The binder covered a mostly helical surface, with an adjoining loop, on a reverse transcriptase Ty1/copia-type domain-containing protein from Austropuccinia psidii MF-1. Aromatic and aliphatic side chains lay there among serines and charged residues.

Target sequence: MLGVKITHDKNFISLDQQHFIESLLKLYGMGKCKPVSTPLPPQAHMGPASEDELARFKELKISYRSAIGSINYLSTASRPDLSYAVSSLSQFLENPGINHWNNFLHVLKYLNGSQDVGLV

The starting design, a minibinder of 72 residues: NEEEEFLEKLEEAFEEAVEMLENGEDPDEALEEFIEAFIEAMQKVRNDKELRRKATELFSEHVDIIKEIMNQ

Predicted complex (target, then binder):
């Protein structure tokens, strides 16, 4: 046991959330990504996708809705620091582009880099 | 018992998503079903730390299966 504050505080990562995050990283191919320190990049491109960005994302054949749903669950369960990113990305559930997808992947990099922070 | 029945029903939902992928159905729909089943289950047991842990392990095991299928 880690002896850490596994408590009801929303800012601490529980062990079951840690396993879920690791599973998401595997699912989206981010198991060995370079971690980042913010949920979204500075000046993230979060506007409506261009025609090119829509087409590039459709070629991936990935469910944007399920990806956003997974981080939305985390934001409500244990990671309120994700709330802005989730809210922003959720605006594009009908018309996601590769720019929105890349911002989702940035959230995963952030989760990878912040799993240890909750252990303090 | 009640705990075993919950986990059995959750596993059945996960296996249904796996079966969708194995049958060549739309991966988007299969992944959506898989993740929604997990989220719904976690909301039902939000006050039961041990069941949340076990459900998360079951989810993780099926992520490994799904990754293997999708890499084919």
């Amino acid at each position: 046991m880690l002896g850490v504050k596994i408590t009801h505080d929303k800012n601490f990562i529980s062990l079951d959330q840690q396993h879920f995050i690791e599973s998401l990283l595997k699912l989206y191919g981010m198991g060995k990504c370079k971690p980042v320190s913010t949920p979204l990049p500075p000046q993230a491109h979060m506007g409506p996708a261009s025609e090119d960005e829509l087409a590039r994302f459709k070629e991936l054949k990935i469910s944007y809705r399920s990806a956003i749903g997974s981080i939305n669950y985390l934001s409500t369960a244990s990671r309120p620091d994700l709330s802005y990113a989730v809210s922003s990305l959720s605006q594009f559930l009908e018309n996601p582009g590769i720019n929105h997808w890349n911002n989702f992947l940035h959230v995963l990099k952030y989760l990878n880099g912040s799993q240890d922070v909750g252990l303090v | 018992n009640e705990e075993e029945e919950f986990l059995e029903k959750l596993e059945e939902a996960f296996e249904e998503a796996v079966e969708m992928l194995e049958n060549g159905e739309d991966p988007d729909e299969a992944l959506e079903e898989f993740i929604e089943a997990f989220i719904e289950a976690m909301q039902k047991v939000r006050n039961d730390k041990e069941l949340r842990r076990k459900a998360t392990e079951l989810f993780s095991e099926h992520v490994d299966i799904i990754k293997e299928i999708m890499n084919q």

The binder's second helix ran from the target's loop residues Ile62 and Ser63 past Ser66 and Ser70 to Tyr73, and also touched Phe20. Its third helix followed the target from Asp16 to Leu27. All structures and effects described here came from comparing computer predictions, and none was measured. Each variant was made from, and judged against, the best design so far, called the reference.

The first variant combined Ile35Thr with Val63Asp and was expected to hurt binding. The binder's Ile35 had rested against the target's Ser66 and Ser70, and its Val63 against Lys26 and Leu27. The variant could not be placed reliably. Both changes made a nonpolar contact more polar, a plausible cost, but their effects could not be separated.

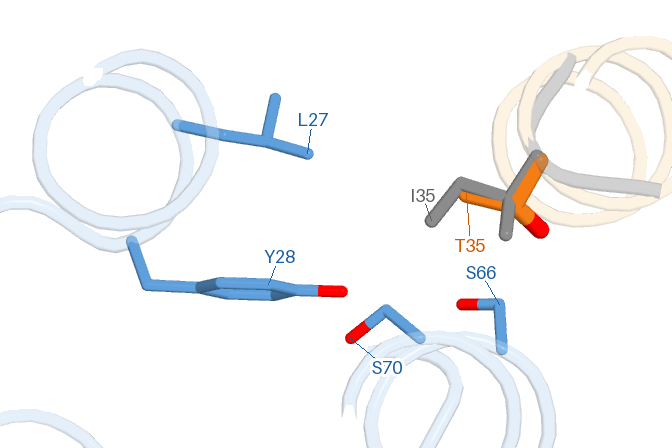
Ile35Thr laid onto the earlier design's pose near Leu27, Tyr28, Ser66 and Ser70, with the old side chain gray, the new one orange and the target's residues blue. The close-ups each come from a single predicted structure, whose polar contacts are dashed; only those that persist from model to model count as bonds in the text.

With Phe59Tyr, predicted binding was reduced. The original ring had lain against the target's Phe20 and Ser23, whereas the tyrosine variant had no dependable pose. Tyrosine adds only a hydroxyl, which may have lacked room or a hydrogen-bonding partner here.

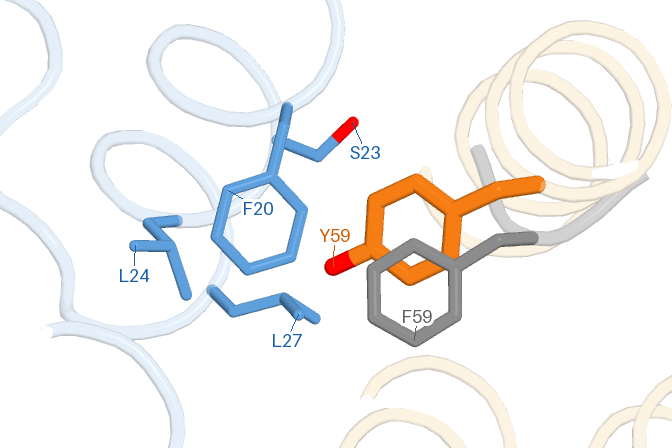
Phe59Tyr beside the target's Phe20, Ser23, Leu24 and Leu27.

Ile39Tyr and Val63Asn, made together, were computed to be unfavorable. In the reference, Ile39 met the target's Tyr73 and Val63 met Lys26 and Leu27, but the new arrangement was uncertain. Added bulk at the first position or polarity at the second could have been responsible.

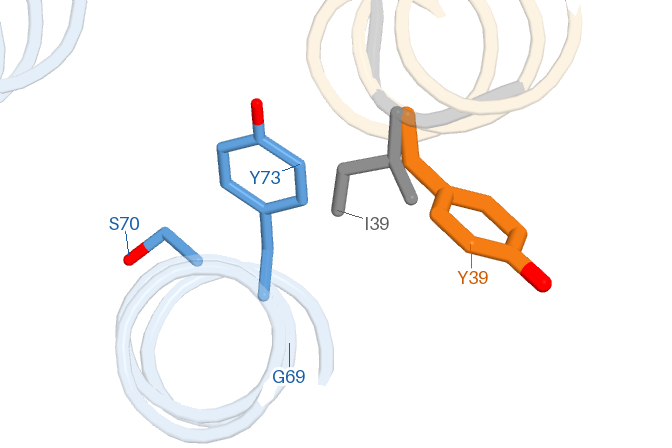
Ile39Tyr laid onto the earlier design's pose, with the target's Gly69, Ser70 and Tyr73.

Thr56Ala left predicted binding about unchanged. Threonine had touched the target's His19, and the similar outcome with alanine suggested that its hydroxyl contributed little. That reading was tentative, because the alanine variant's position on the target was poorly defined.

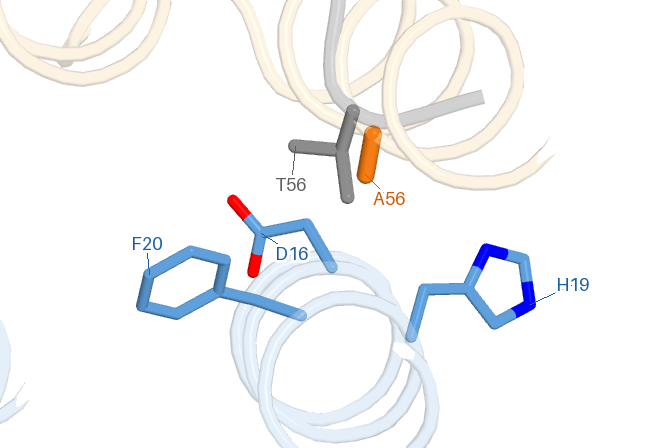
Thr56Ala with Asp16, His19 and Phe20 of the target.

Arg52Tyr was predicted to be damaging. The arginine had formed a salt bridge, a close pairing of opposite charges, with the target's Asp16. No trustworthy pose emerged for the variant, but a neutral tyrosine cannot supply that charge, which offered a likely explanation.

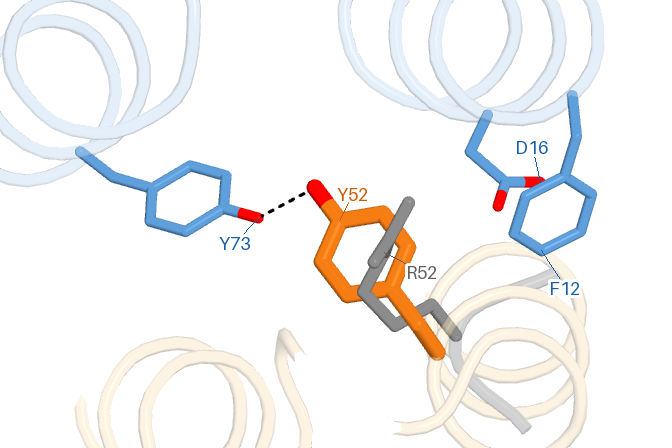
Arg52Tyr near the target's Phe12, Asp16 and Tyr73.

Ile39Phe was expected to hurt. Isoleucine had sat against the target's Tyr73, and although aromatic rings often pair well, the phenylalanine variant did not settle into a convincing complex. A large, rigid ring may have been hard to fit against this target helix.

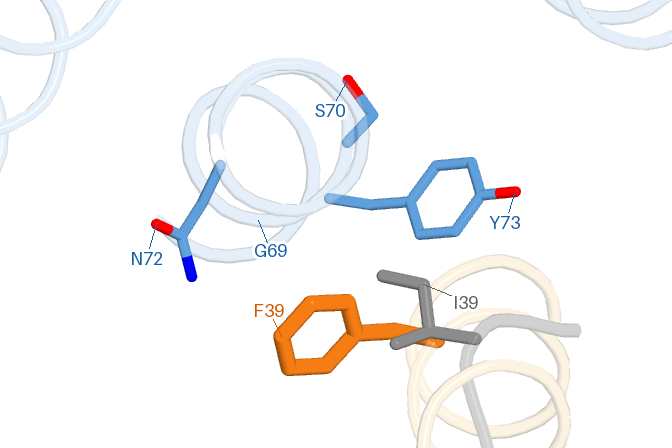
Ile39Phe alongside the target's Gly69, Ser70, Asn72 and Tyr73.

The change Phe59Glu reduced predicted binding. It put a flexible, charged side chain where a ring had covered the target's Phe20 and Ser23, and the resulting pose was unreliable. Burying a carboxylate is costly because it must shed water, so both the new charge and the missing ring probably mattered.

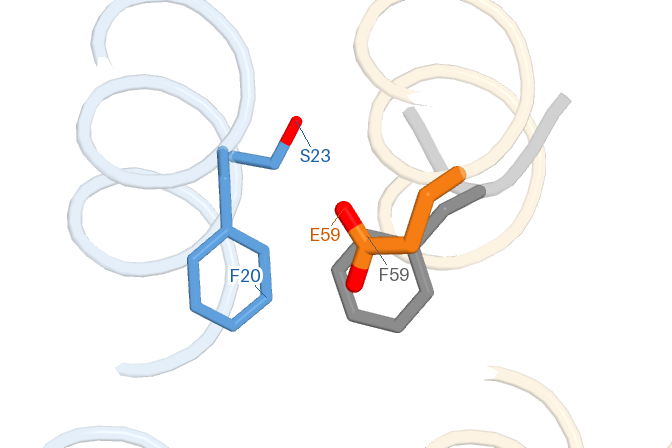
Phe59Glu laid onto the earlier design's pose, next to the target's Phe20 and Ser23.

For Thr56Val, predicted binding was greatly improved. Threonine had contacted only the target's His19, while valine reached Asp16 and Phe20 as well. The two side chains have nearly the same shape, but valine carries a methyl in place of the hydroxyl. Since the smaller alanine had brought no gain, the benefit seemed to come from filling this space with nonpolar atoms. This variant became the reference.

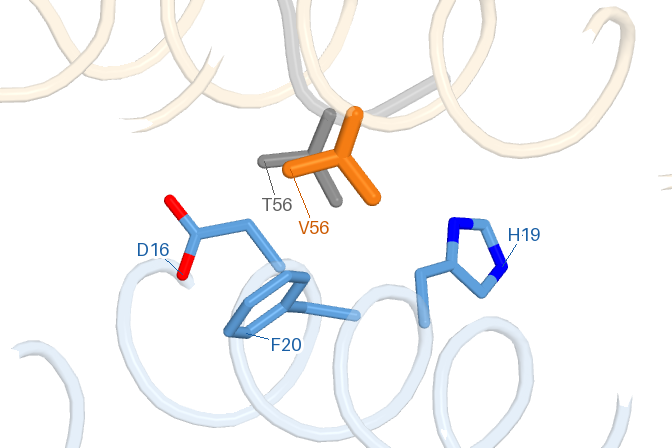
Thr56Val among the target's Asp16, His19 and Phe20.

Arg52Val was computed to be strongly unfavorable. The salt bridge to the target's Asp16 was no longer possible, and the binder's placement became doubtful. Neither a large neutral residue nor a small one had stood in for arginine, which suggested a need for its positive charge, perhaps along with its reach.

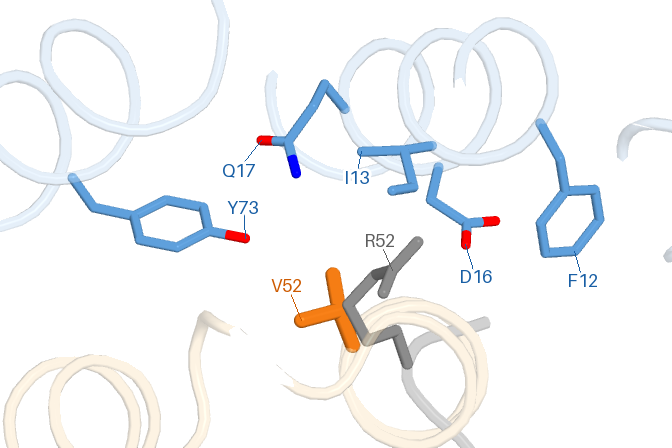
Arg52Val with the target's Phe12, Ile13, Asp16, Gln17 and Tyr73.

Lys67Val was predicted to be tolerated, with little difference either way. Lysine had donated a hydrogen bond to the backbone of the target's Lys26 and leaned on both Lys26 and Leu27. Valine kept only a contact with Lys26, and elsewhere the binder's Ile39 lost touch with Tyr73. The hydrogen bond thus appeared dispensable, but with nothing gained, the reference kept its lysine.

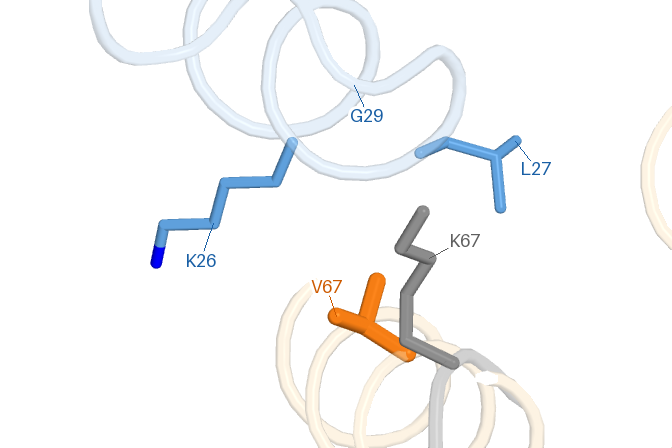
Lys67Val near the target's Lys26, Leu27 and Gly29.

Ile35Val was expected to help. One methyl group shorter, valine stayed on the target's Ser66 and gave up Ser70. Meanwhile the binder's Pro27 came into contact with the target's Lys61, and its Phe59 with Leu24. The smaller side chain may have let the helices settle more closely onto the surface, which shows why a change should be read across the whole interface. Val35 was carried forward.

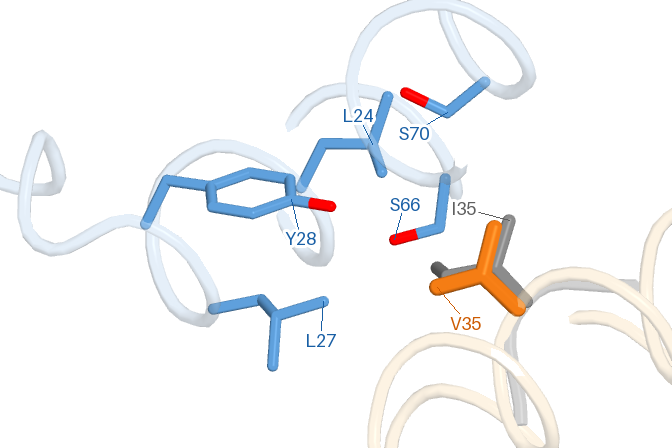
Ile35Val with the target's Leu24, Leu27, Tyr28, Ser66 and Ser70.

Asp28Glu was predicted to be advantageous. Aspartate had lain against Ile62 and Ser63 in the target's loop, and glutamate kept those contacts while extending to Lys61. The binder's Glu32 also gained a contact with Ser63, and its Ile39 with Ser70. Because the charge stayed the same, the extra methylene and the reach it gave were the likely source of the gain. Glu28 joined the reference.

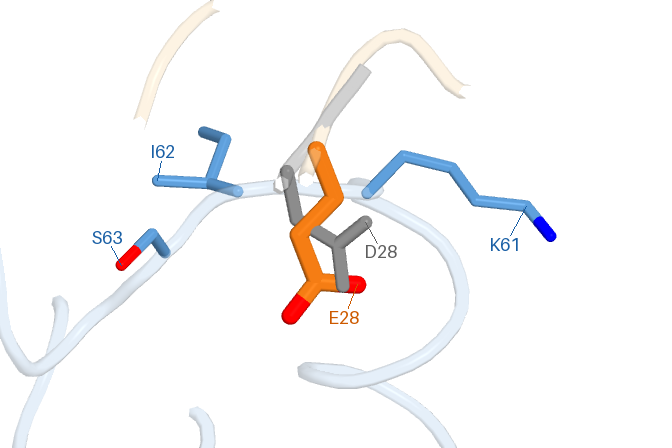
Asp28Glu at the target's Lys61, Ile62 and Ser63.

With Phe59Leu, predicted binding was sharply reduced. Leucine still touched the target's Phe20 and Ser23 but no longer met Leu24. The neighboring binder residue Ser60 lost its hydrogen bonds to His19 and Ser23, along with its packing on His19, and a new contact between the binder's Arg52 and Asp16 did not compensate. Being nonpolar was apparently not enough here: the ring's size and flat shape may have held this part of the helix in position.

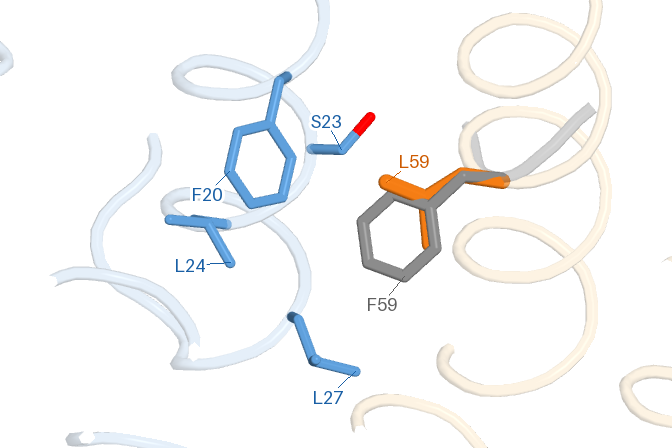
Phe59Leu facing the target's Phe20, Ser23, Leu24 and Leu27.

Ile39Val left predicted binding essentially unchanged. By now isoleucine sat on the target's Gly69 and Ser70, and valine retained only Ser70. The binder's Glu32 and Glu36 formed salt bridges with the target's Arg65, while its Phe59 slipped off Phe20. These gains and losses may have offset one another, and the reference stayed as it was.

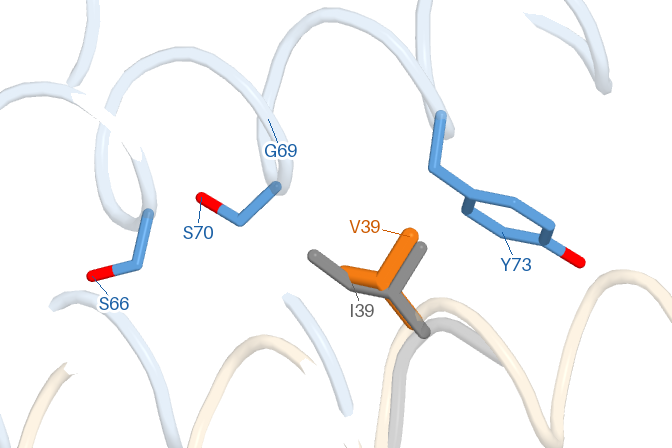
Ile39Val with Ser66, Gly69, Ser70 and Tyr73 of the target.

The pair Val56Arg and Val63Glu was expected to hurt badly. The valines had covered the target's His19 and Phe20, and its Lys26 and Leu27, respectively. Although the new charges might have complemented the nearby Asp16 and Lys26, no credible pose was found. Disrupted nonpolar packing was a reasonable explanation, though neither change could be singled out.

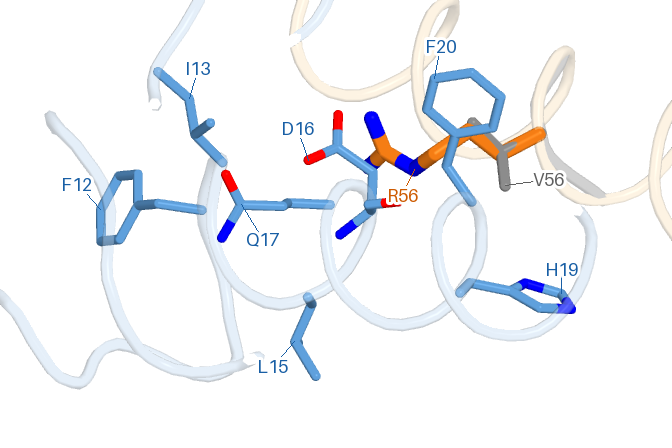
Val56Arg laid onto the earlier design's pose, near target residues including Asp16, His19 and Phe20.

Glu28Gln together with Phe59Gln was predicted to be very damaging. Glu28 had lined the target's loop from Lys61 to Ser63, and Phe59 had spanned Phe20, Ser23 and Leu24. Where the variant would sit was unclear. The earlier substitutions at position 59 made loss of the ring a likely contributor, but the effect of neutralizing Glu28 remained unknown.

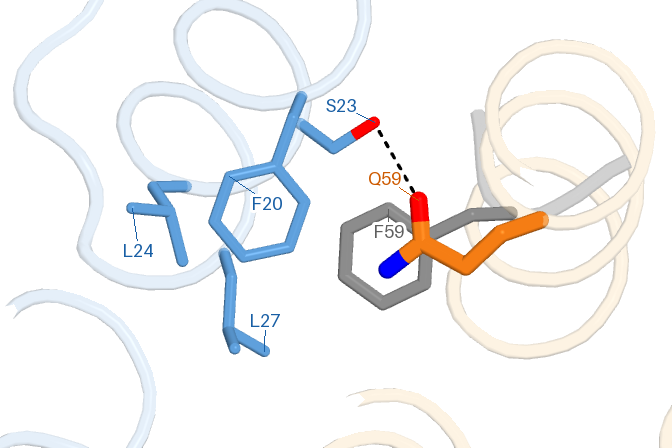
Phe59Gln near the target's Phe20, Ser23, Leu24 and Leu27.

Phe38Met combined with Ile39Val was computed to be favorable. Methionine took over the ring's contact with the target's Phe20, and valine, like isoleucine, touched Gly69 and Ser70. The binder's Glu36 gained a contact with Ser66, and its Arg52 and Val56 with Asp16, while its Ser60 lost the hydrogen bond to Ser23. Ile39Val alone had made little difference to the same reference, so the gain pointed to methionine, either by itself or in partnership with valine. Its flexible chain may have fitted around Phe20 more easily than a rigid ring. Both changes were kept.

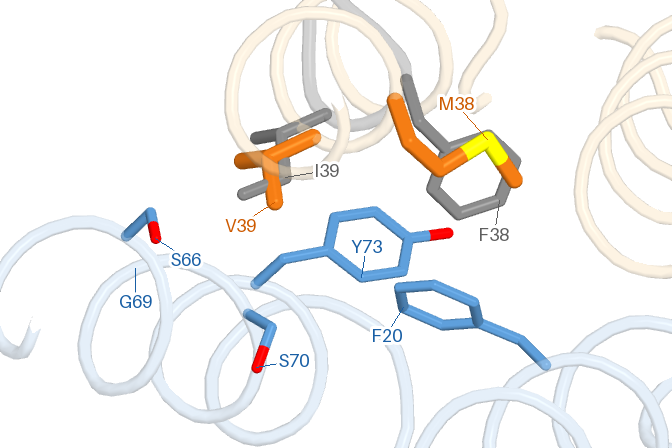
Phe38Met and Ile39Val with the target's Phe20, Ser66, Gly69, Ser70 and Tyr73.

Asp64Gln was predicted to be tolerated, without a clear gain or loss. Aspartate had made a salt bridge with the target's Lys26, which glutamine only grazed, and the binder's Ser60 lost contact with His19. Salt bridges exposed to water often contribute little, which might explain why this one seemed less important than the pairing at Asp16. The reference retained Asp64.

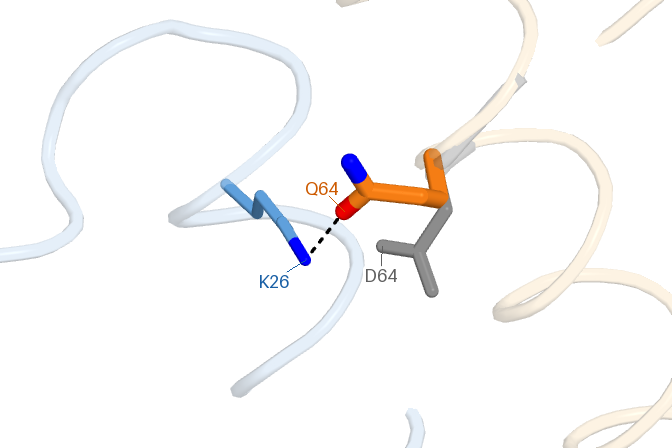
Asp64Gln beside the target's Lys26.

The best design overall was therefore the one carrying Asp28Glu, Ile35Val, Phe38Met, Ile39Val and Thr56Val. Its predicted binding was far better than that of the starting design, and its interface was modelled with confidence.

Final sequence: NEEEEFLEKLEEAFEEAVEMLENGEDPEEALEEFVEAMVEAMQKVRNDKELRRKAVELFSEHVDIIKEIMNQ

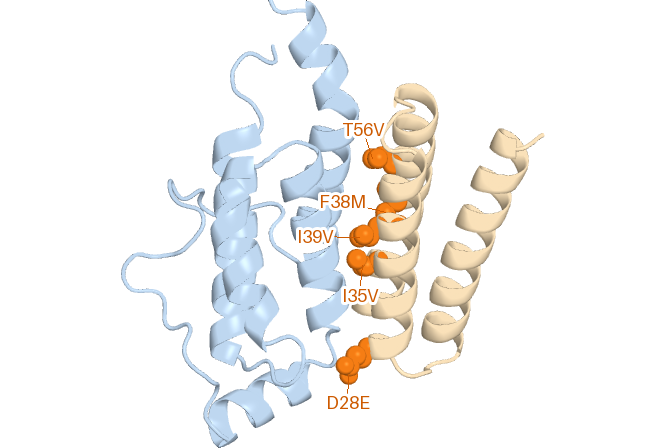
The whole final complex, with the target pale blue, the binder pale orange and the side chains that differ from the start as orange spheres.

Taken together, the predictions favored a closely fitted nonpolar center around the target's Phe20. On the binder's third helix, that meant phenylalanine at position 59, spanning Phe20, Ser23 and Leu24, and valine at 56, against Asp16, His19 and Phe20. Arginine at 52 supplied the preferred positive partner for Asp16. Valine at 63 covered Lys26 and Leu27, although its polar replacements were only ever examined alongside other changes. The binder's Asp64 and Lys67 appeared more open to substitution.

On the second helix, the predictions favored glutamate at 28 to reach along the target's loop, a compact valine at 35 over Ser66, and methionine at 38 against Phe20, paired with valine at 39 over Gly69 and Ser70. The binder's Met42 and Gln43 covered Tyr73 but were never varied. The changes to avoid, by these predictions, were replacing Phe59, even with tyrosine or leucine, removing the charge of Arg52, putting an aromatic ring at 39 and, less certainly, trading the interface's small nonpolar side chains for polar or charged ones.